The target was Baseplate assembly protein W, possibly a single domain of it.

Target sequence: MSGRGNTTTEPTNGVNMLGMDRNTGKPLSGVDHICQSIVDILTTPLGTRVMLPEYGSKLFDLVDNPTDPSLAMRIMMESAGAIARWEPRVRIDRINVLAVDIGKITILIIATDIETQQRLEFNNMELIF

Starting binder sequence: DEKLKEIAKELKKQGMNQVLILSILAFMEGNEDEYLEIYDAFYKKYGFTKKDVKKLAKKLKKKYKVKKFTPKDILEAVLN

The predicted pose of the binder on its target:
Amino acid sequence: MSGRGNTTTEPTNGVNMLGMDRNTGKPLSGVDHICQSIVDILTTPLGTRVMLPEYGSKLFDLVDNPTDPSLAMRIMMESAGAIARWEPRVRIDRINVLAVDIGKITILIIATDIETQQRLEFNNMELIF
Amino acid sequence: DEKLKEIAKELKKQGMNQVLILSILAFMEGNEDEYLEIYDAFYKKYGFTKKDVKKLAKKLKKKYKVKKFTPKDILEAVLN
């Protein structure tokens, strides 16, 4: 999956990251880059990148077990681990699993840009598998 | 469980983020399979290894005399 949907829009830092700039077509900001990177990491199954087989996350495998009582915990931990490994620009402060549907996880992520100390809010991040 | 909430509050006061706290509480439950999905890079960012987290969880369980609890109890302790 390409992240092309976000490459032509420019949300602002942490305030209106979600739902911003899809209509304006403004240049991609650093916050948009981070958002696109997080989505790519979380939706890329491990082993998909031949030259980098450890890139991505195991979230694809988790959506196959919707009745697991620990599912939300597993999604939170796997997401935080994968982002920590592959997206060095942020520190994760909070993750909430908002919904798990067939082929889709909706999450809230609150993060801090390590360099700028800006709070980043991804309030309804839809992960499509 | 009020003890899990107390532990989570103390760990948050020490600067630990929600997911690190979550992993510590999950180790206290003794469900090690859930920990295999956390990468060392995450723990290292906060000065821990996976082994350190497991050791801390055991110490906290003994200190607070925490007994039986569920994934729901853990989530309630960390989500607010």

All structures and binding effects below were computed, and none was measured in an experiment.

## Mutant 1: Ala41Val and Leu79Ile

With Ala41Val and Leu79Ile, the predicted interface was about as good as that of the starting design, which was kept. In binder helix 3, Ala41 had rested against target Arg85, whereas valine only grazed Ala84 and Arg85. Binder loop residue 79 lost its faint contacts with target Met76 and Arg94 to Asn96.

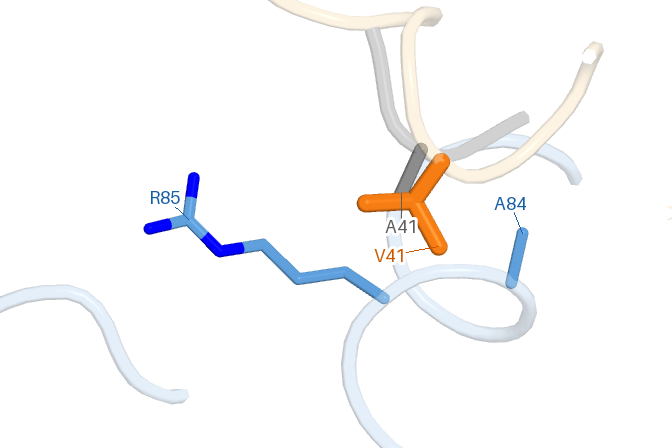
Ala41Val beside target Ala84 and Arg85, with the old side chain gray, the new one orange and target residues blue. Each close-up shows one of several predicted models, with close polar atoms joined by dashes; the text goes by what most predictions agree on, which may be fewer bonds.

## Mutant 2: Glu34Arg

The Glu34Arg variant was predicted to be roughly neutral for affinity and was set aside. Either side chain at this binder loop position only brushed target Arg74, which may be why reversing the charge mattered so little.

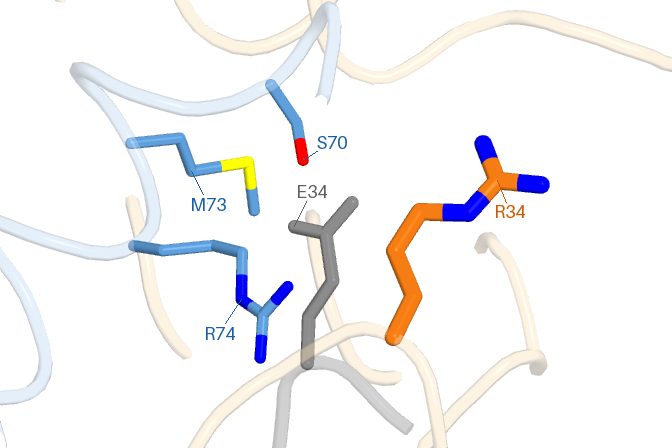
Glu34Arg with target Ser70, Met73 and Arg74.

## Mutant 3: Phe42Trp and Leu75Ala

Phe42Trp with Leu75Ala brought a decline in predicted binding, and the pair was dropped. Tryptophan in binder helix 3 covered the same target residues as phenylalanine, Ala80 and Ala84. In binder helix 5, Leu75 had reached target Ala72, Met73 and Met76, but alanine reached only Met73. Lost hydrophobic packing was a plausible cause, though neither swap was tested alone.

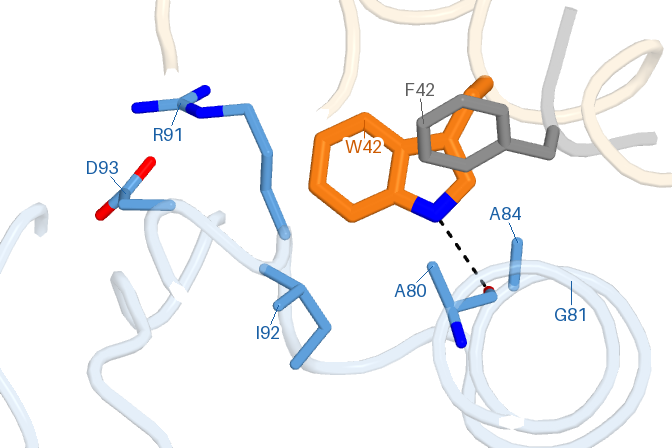
Phe42Trp near target Ala80, Gly81 and Ala84.

## Mutant 4: Ala41Ile

Introducing Ala41Ile raised predicted binding, making this the best design so far. Isoleucine kept the contact with target Arg85 and added Ala84, probably because it could reach farther along the target helix than alanine or valine. Elsewhere, binder Gln18 and Lys45 gained hydrogen bonds to the backbone of target Asp93 and Ala84, respectively.

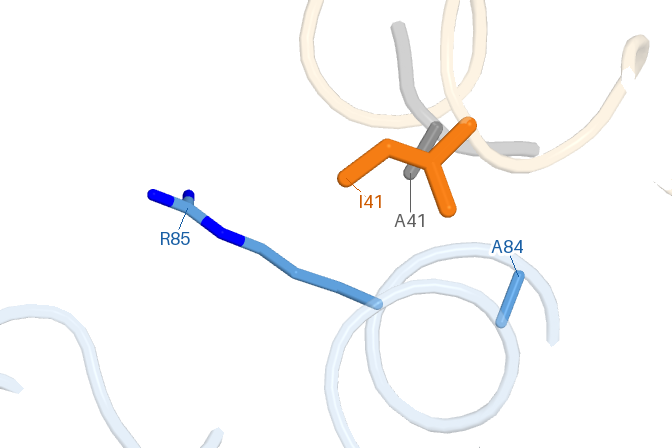
Ala41Ile with target Ala84 and Arg85.

## Mutant 5: Gln18Glu and Glu29Asp

The modelled interface for Gln18Glu with Glu29Asp, both in binder helix 2, was far worse than that of the best design so far. No reliable bound arrangement emerged, and the pair was discarded. Gln18 had lain against target Arg94 and hydrogen-bonded to Asn96 and the backbone of Asp93 and Ile95, while Glu29 had merely skimmed Met73. Glutamate lacks glutamine's side-chain hydrogen-bond donor, making position 18 the likelier cause.

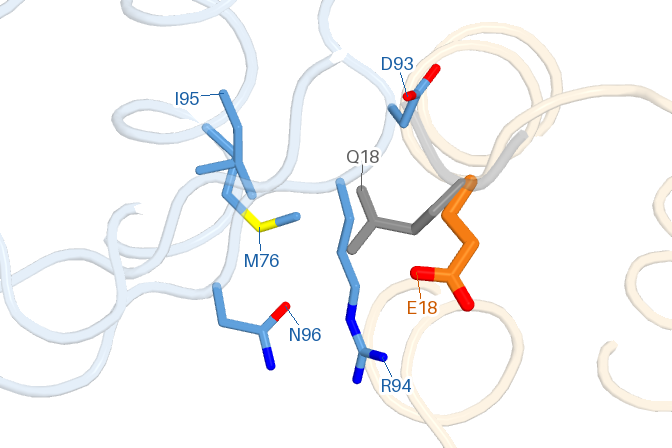
Gln18Glu with target Met76 and Asp93 to Asn96.

## Mutant 6: Leu22Lys

The Leu22Lys variant sharply reduced predicted affinity and was not kept. From binder helix 2, Leu22 had nestled among target Met73, Met76 and Met77. With lysine, the binder could not be placed with confidence, presumably because burying a charge among methionines is costly.

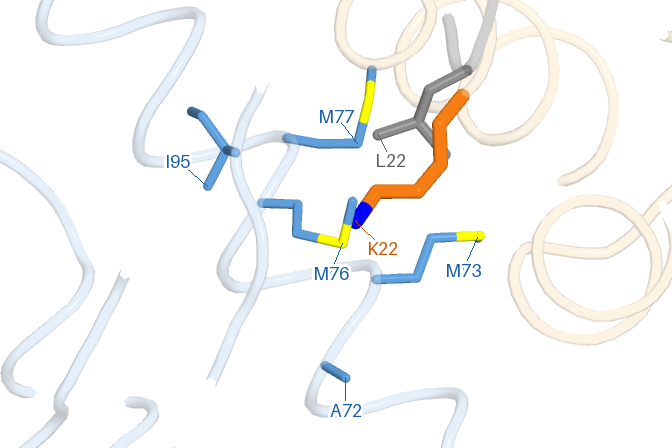
Leu22Lys, laid onto the earlier design's pose, near target Met73, Met76 and Met77.

## Mutant 7: Gln18Ser

Gln18Ser gave weaker predicted binding, so glutamine stayed. Serine hydrogen-bonded to the backbone of target Asp93 but lost the contacts with Arg94, Ile95 and Asn96. It was apparently too short to span that stretch of strand. Binder Lys45 also lost its bond to target Ala84.

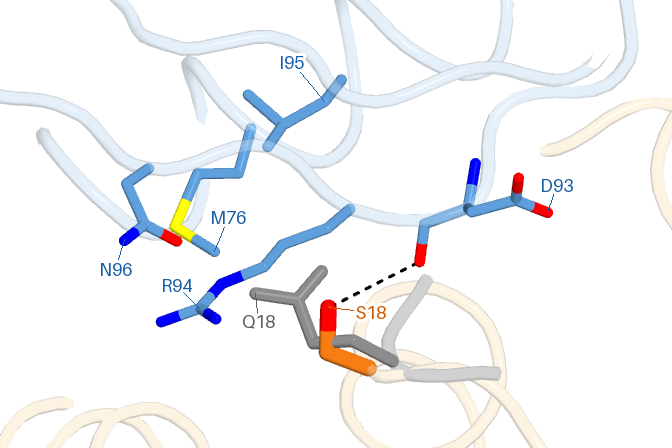
Gln18Ser with target Met76 and Asp93 to Asn96.

## Mutant 8: Asn17Tyr and Pro71Phe

Introducing Asn17Tyr and Pro71Phe lowered predicted binding greatly, and both were rejected. Binder loop residue Asn17 had hydrogen-bonded to target Asp93 and the Ile92 backbone. Pro71, in binder helix 5, had sat against target Pro69, Ser70 and Met73. The mutant had no dependable docked position, and either bulky ring could have crowded a site filled by a small residue.

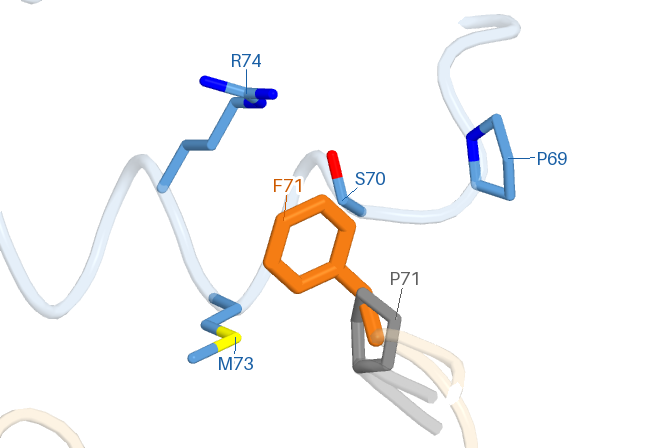
Pro71Phe with target Pro69, Ser70, Met73 and Arg74.

## Mutant 9: Gln18Asn and Tyr39Asn

With Gln18Asn and Tyr39Asn, the predicted interface surpassed that of the best design so far, and both swaps were carried forward. Asn18 gave up the backbone bond to target Asp93 but kept the contacts with Arg94, Ile95 and Asn96, suggesting that a shorter amide sufficed. Binder loop residue 39, by now without a steady partner, came to graze target Arg85.

Binder Val19 gained packing on target Met76 and Met77, though a few contacts elsewhere lapsed and binder Lys12 drew near the like-charged target Arg94. Neither swap could be credited alone.

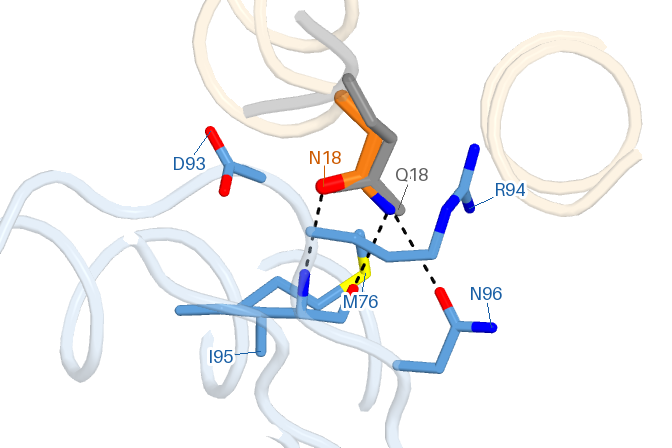
Gln18Asn with target Met76 and Asp93 to Asn96.

## Mutant 10: Tyr46Phe and Lys54Arg

The variant carrying Tyr46Phe and Lys54Arg had much lower predicted affinity and was abandoned. In binder helix 3, Tyr46 had leaned on target Arg91 and Ile92 and hydrogen-bonded to the Ile92 backbone. Phenylalanine, lacking the hydroxyl, kept only Arg91. Position 54, in binder helix 4, had no lasting target contact in either form, so the missing hydroxyl was the likelier explanation.

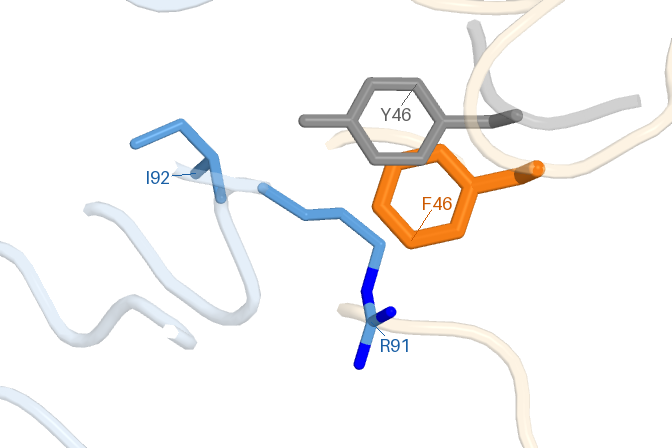
Tyr46Phe with target Arg91 and Ile92.

## Mutant 11: Lys45Arg

Lys45Arg produced no real shift in predicted binding and was not adopted here. Lysine in binder helix 3 had packed against target Ala84 and hydrogen-bonded to the Val90 backbone. Arginine bonded to the backbone of both and lay against Pro88, but the extra bond brought no evident benefit.

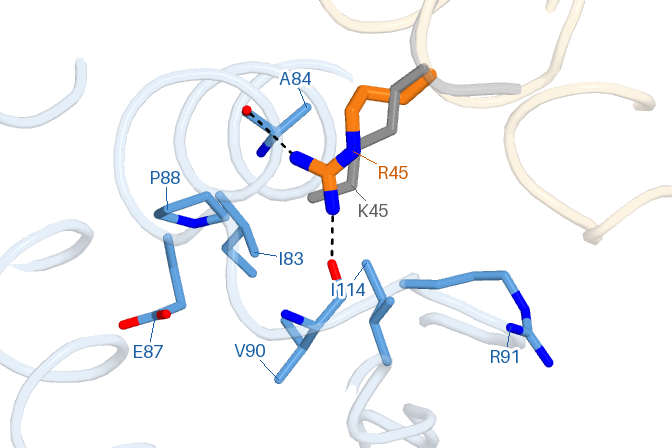
Lys45Arg near target Ala84, Pro88 and Val90.

## Mutant 12: Asn18Gln and Ile38Asp

Introducing Asn18Gln and Ile38Asp cut predicted binding steeply, and the best design so far stood. Gln18 restored the backbone bond to target Asp93 and held its other contacts. Binder loop residue Ile38 had packed against target Met77, but aspartate found no stable partner, and binder Val19 lost target Met76 and Met77. Since glutamine had served in earlier designs, a charge beside the methionines was the stronger suspect, though undoing Asn18 may have contributed.

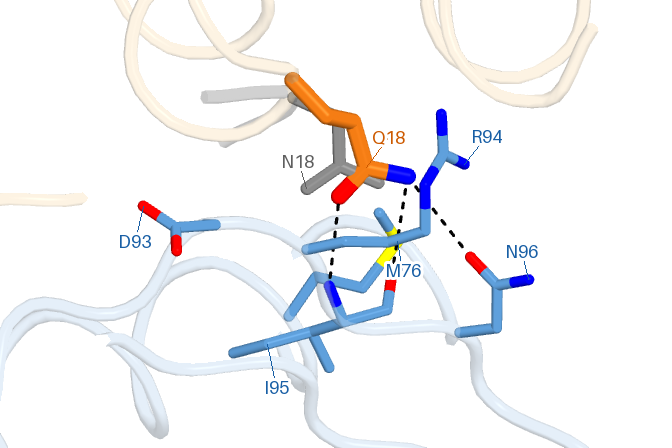
Asn18Gln with target Met76 and Asp93 to Asn96.

## Mutant 13: Asn17Asp and Phe42Met

The computed interface for Asn17Asp with Phe42Met fell far below that of the best design so far, and neither swap was retained. Binder Asn17 had bonded to the target Ile92 backbone and rested on Asp93, while Phe42 had covered target Ala80 and Ala84. The mutant yielded no trustworthy complex. Aspartate may have been repelled by Asp93, and methionine may have covered the alanines less well than a flat ring.

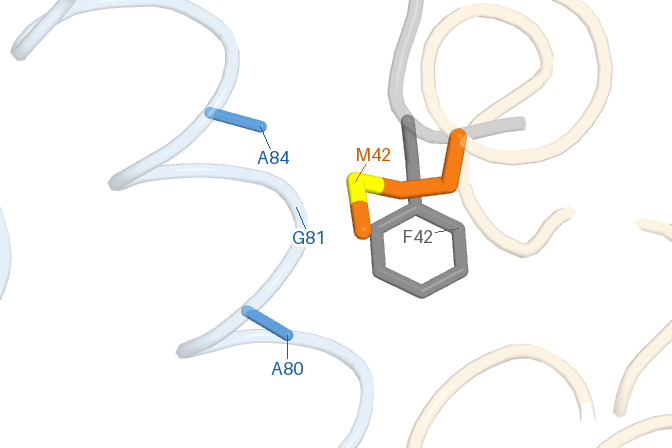
Phe42Met with target Ala80, Gly81 and Ala84.

## Mutant 14: Leu22Glu

The Leu22Glu variant was predicted to be strongly affinity-reducing, so leucine remained. Its contacts with target Met73, Met76 and Met77 gave way to an uncertain binding position. Charges of both signs had now fared badly here, suggesting that this patch needed a nonpolar partner.

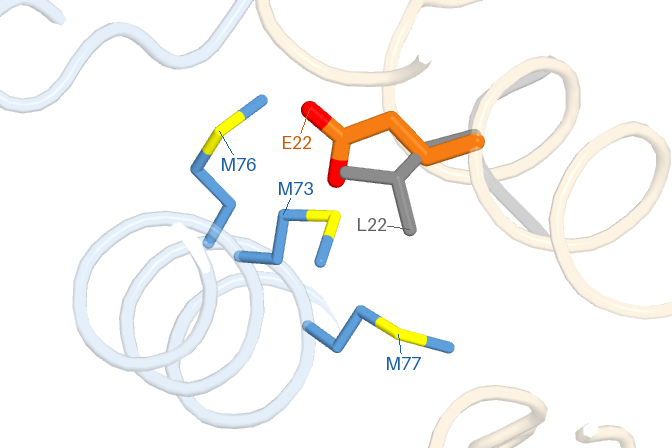
Leu22Glu, laid onto the earlier design's pose, with target Met73, Met76 and Met77.

## Mutant 15: Val19Trp and Glu37Gln

Val19Trp with Glu37Gln led to a large decline in predicted binding, and the pair was dropped. In binder helix 2, Val19 had fitted among target Met76, Met77, Ala80 and Ile95, while binder loop residue Glu37 had formed a salt bridge with target Lys58. No convincing bound structure was found. Tryptophan was probably too large for the space between the target's helix and strand, although removing the charge at 37 could also have mattered.

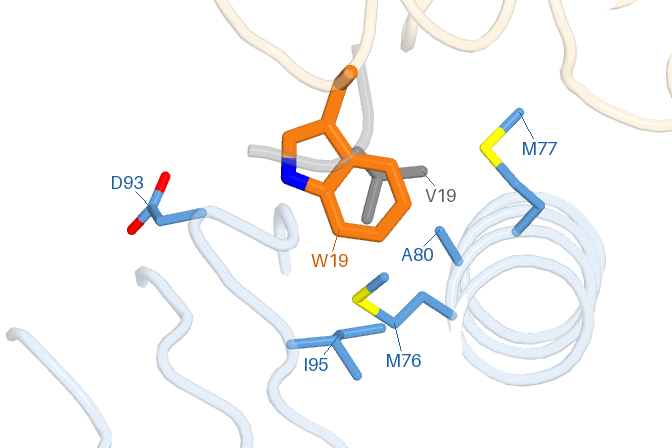
Val19Trp with target Met76, Met77, Ala80, Asp93 and Ile95.

## Mutant 16: Glu34Asn and Lys45Arg

Introducing Glu34Asn and Lys45Arg raised predicted binding, and this became the best design so far. Binder residue 34 kept its backbone hydrogen bond to target Arg74. Arg45 retained lysine's contacts and added a bond to the target Ala84 backbone. Binder Val19 lost target Met77, and the Glu37 salt bridge lapsed. Lys45Arg alone had been neutral on the same design, which pointed to Asn34 or the combination, but the contacts did not explain the gain.

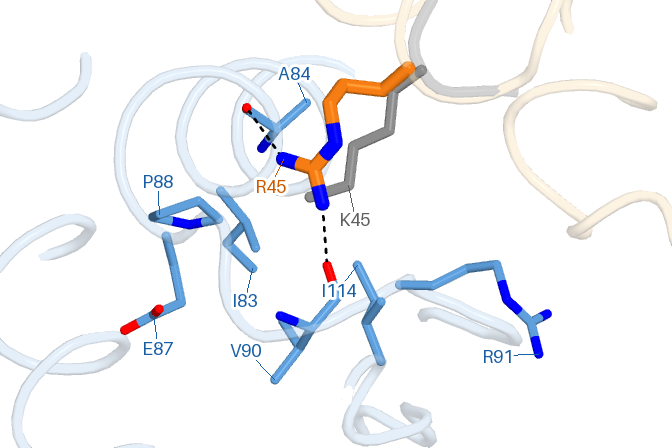
Lys45Arg near target Ala84, Pro88 and Val90.

## Mutant 17: Phe48Met and Pro71Ser

With Phe48Met and Pro71Ser, the predicted interface was much poorer than that of the best design so far, and both were discarded. Binder loop residue 48 had no steady target contact before or after, and residue 71 only brushed target Met73 in either form. Elsewhere, hydrogen bonds from binder Asn39 to target Gly81 and from binder Val78 to target Arg94 disappeared, while the Glu37 salt bridge returned. The swaps may have acted indirectly, by altering the binder's own shape.

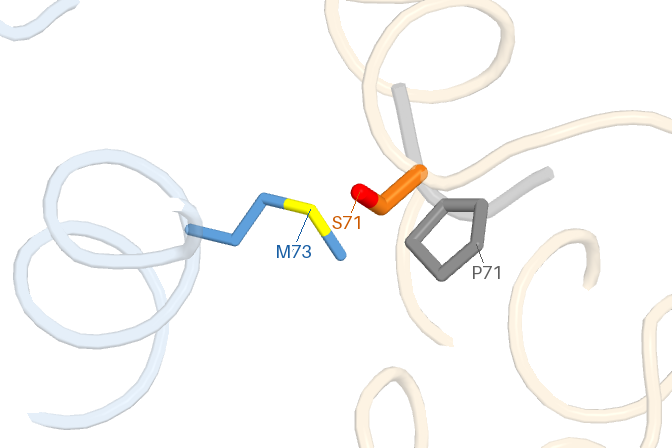
Pro71Ser with target Met73.

## What the predictions favored

The best design overall was mutant 16, which carried Gln18Asn, Glu34Asn, Tyr39Asn, Ala41Ile and Lys45Arg. Its complex was modelled with confidence, and its predicted binding was far better than that of the starting design.

Final binder sequence: DEKLKEIAKELKKQGMNNVLILSILAFMEGNEDNYLEINDIFYKRYGFTKKDVKKLAKKLKKKYKVKKFTPKDILEAVLN

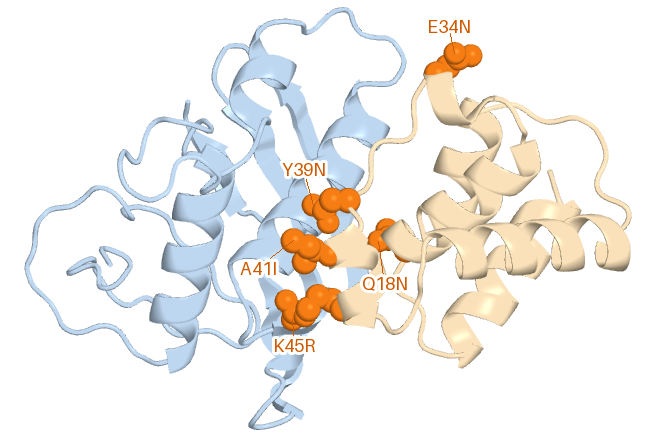
The whole final complex, with the target pale blue, the binder pale orange and side chains that differ from the start as orange spheres.

Along the target helix, the predictions favored nonpolar side chains of suitable size. Binder Leu22 and Ile38 met the methionine patch of Met73, Met76 and Met77, and the compact Val19 fitted between that helix and target Ile95. Binder Phe42 covered target Ala80 and Ala84, while Ile41 lay against Arg85.

Along the target strands from Val90 to Asn96, they favored hydrogen-bonding groups, largely directed at the backbone: neutral amides at binder positions 17 and 18, a hydroxyl-bearing tyrosine at 46, and lysine or arginine at 45. Asparagines at binder loop positions 34 and 39 arrived in favorable pairs, but their separate contributions remained unknown.

The clearest things to avoid were a charge at binder position 22 and a side chain as short as serine at 18. Paired swaps also argued, less directly, against acidic residues at 17, 18 or 38, large rings at 17 or 19, replacing Phe42 or Pro71, trimming Leu75, and removing the Tyr46 hydroxyl.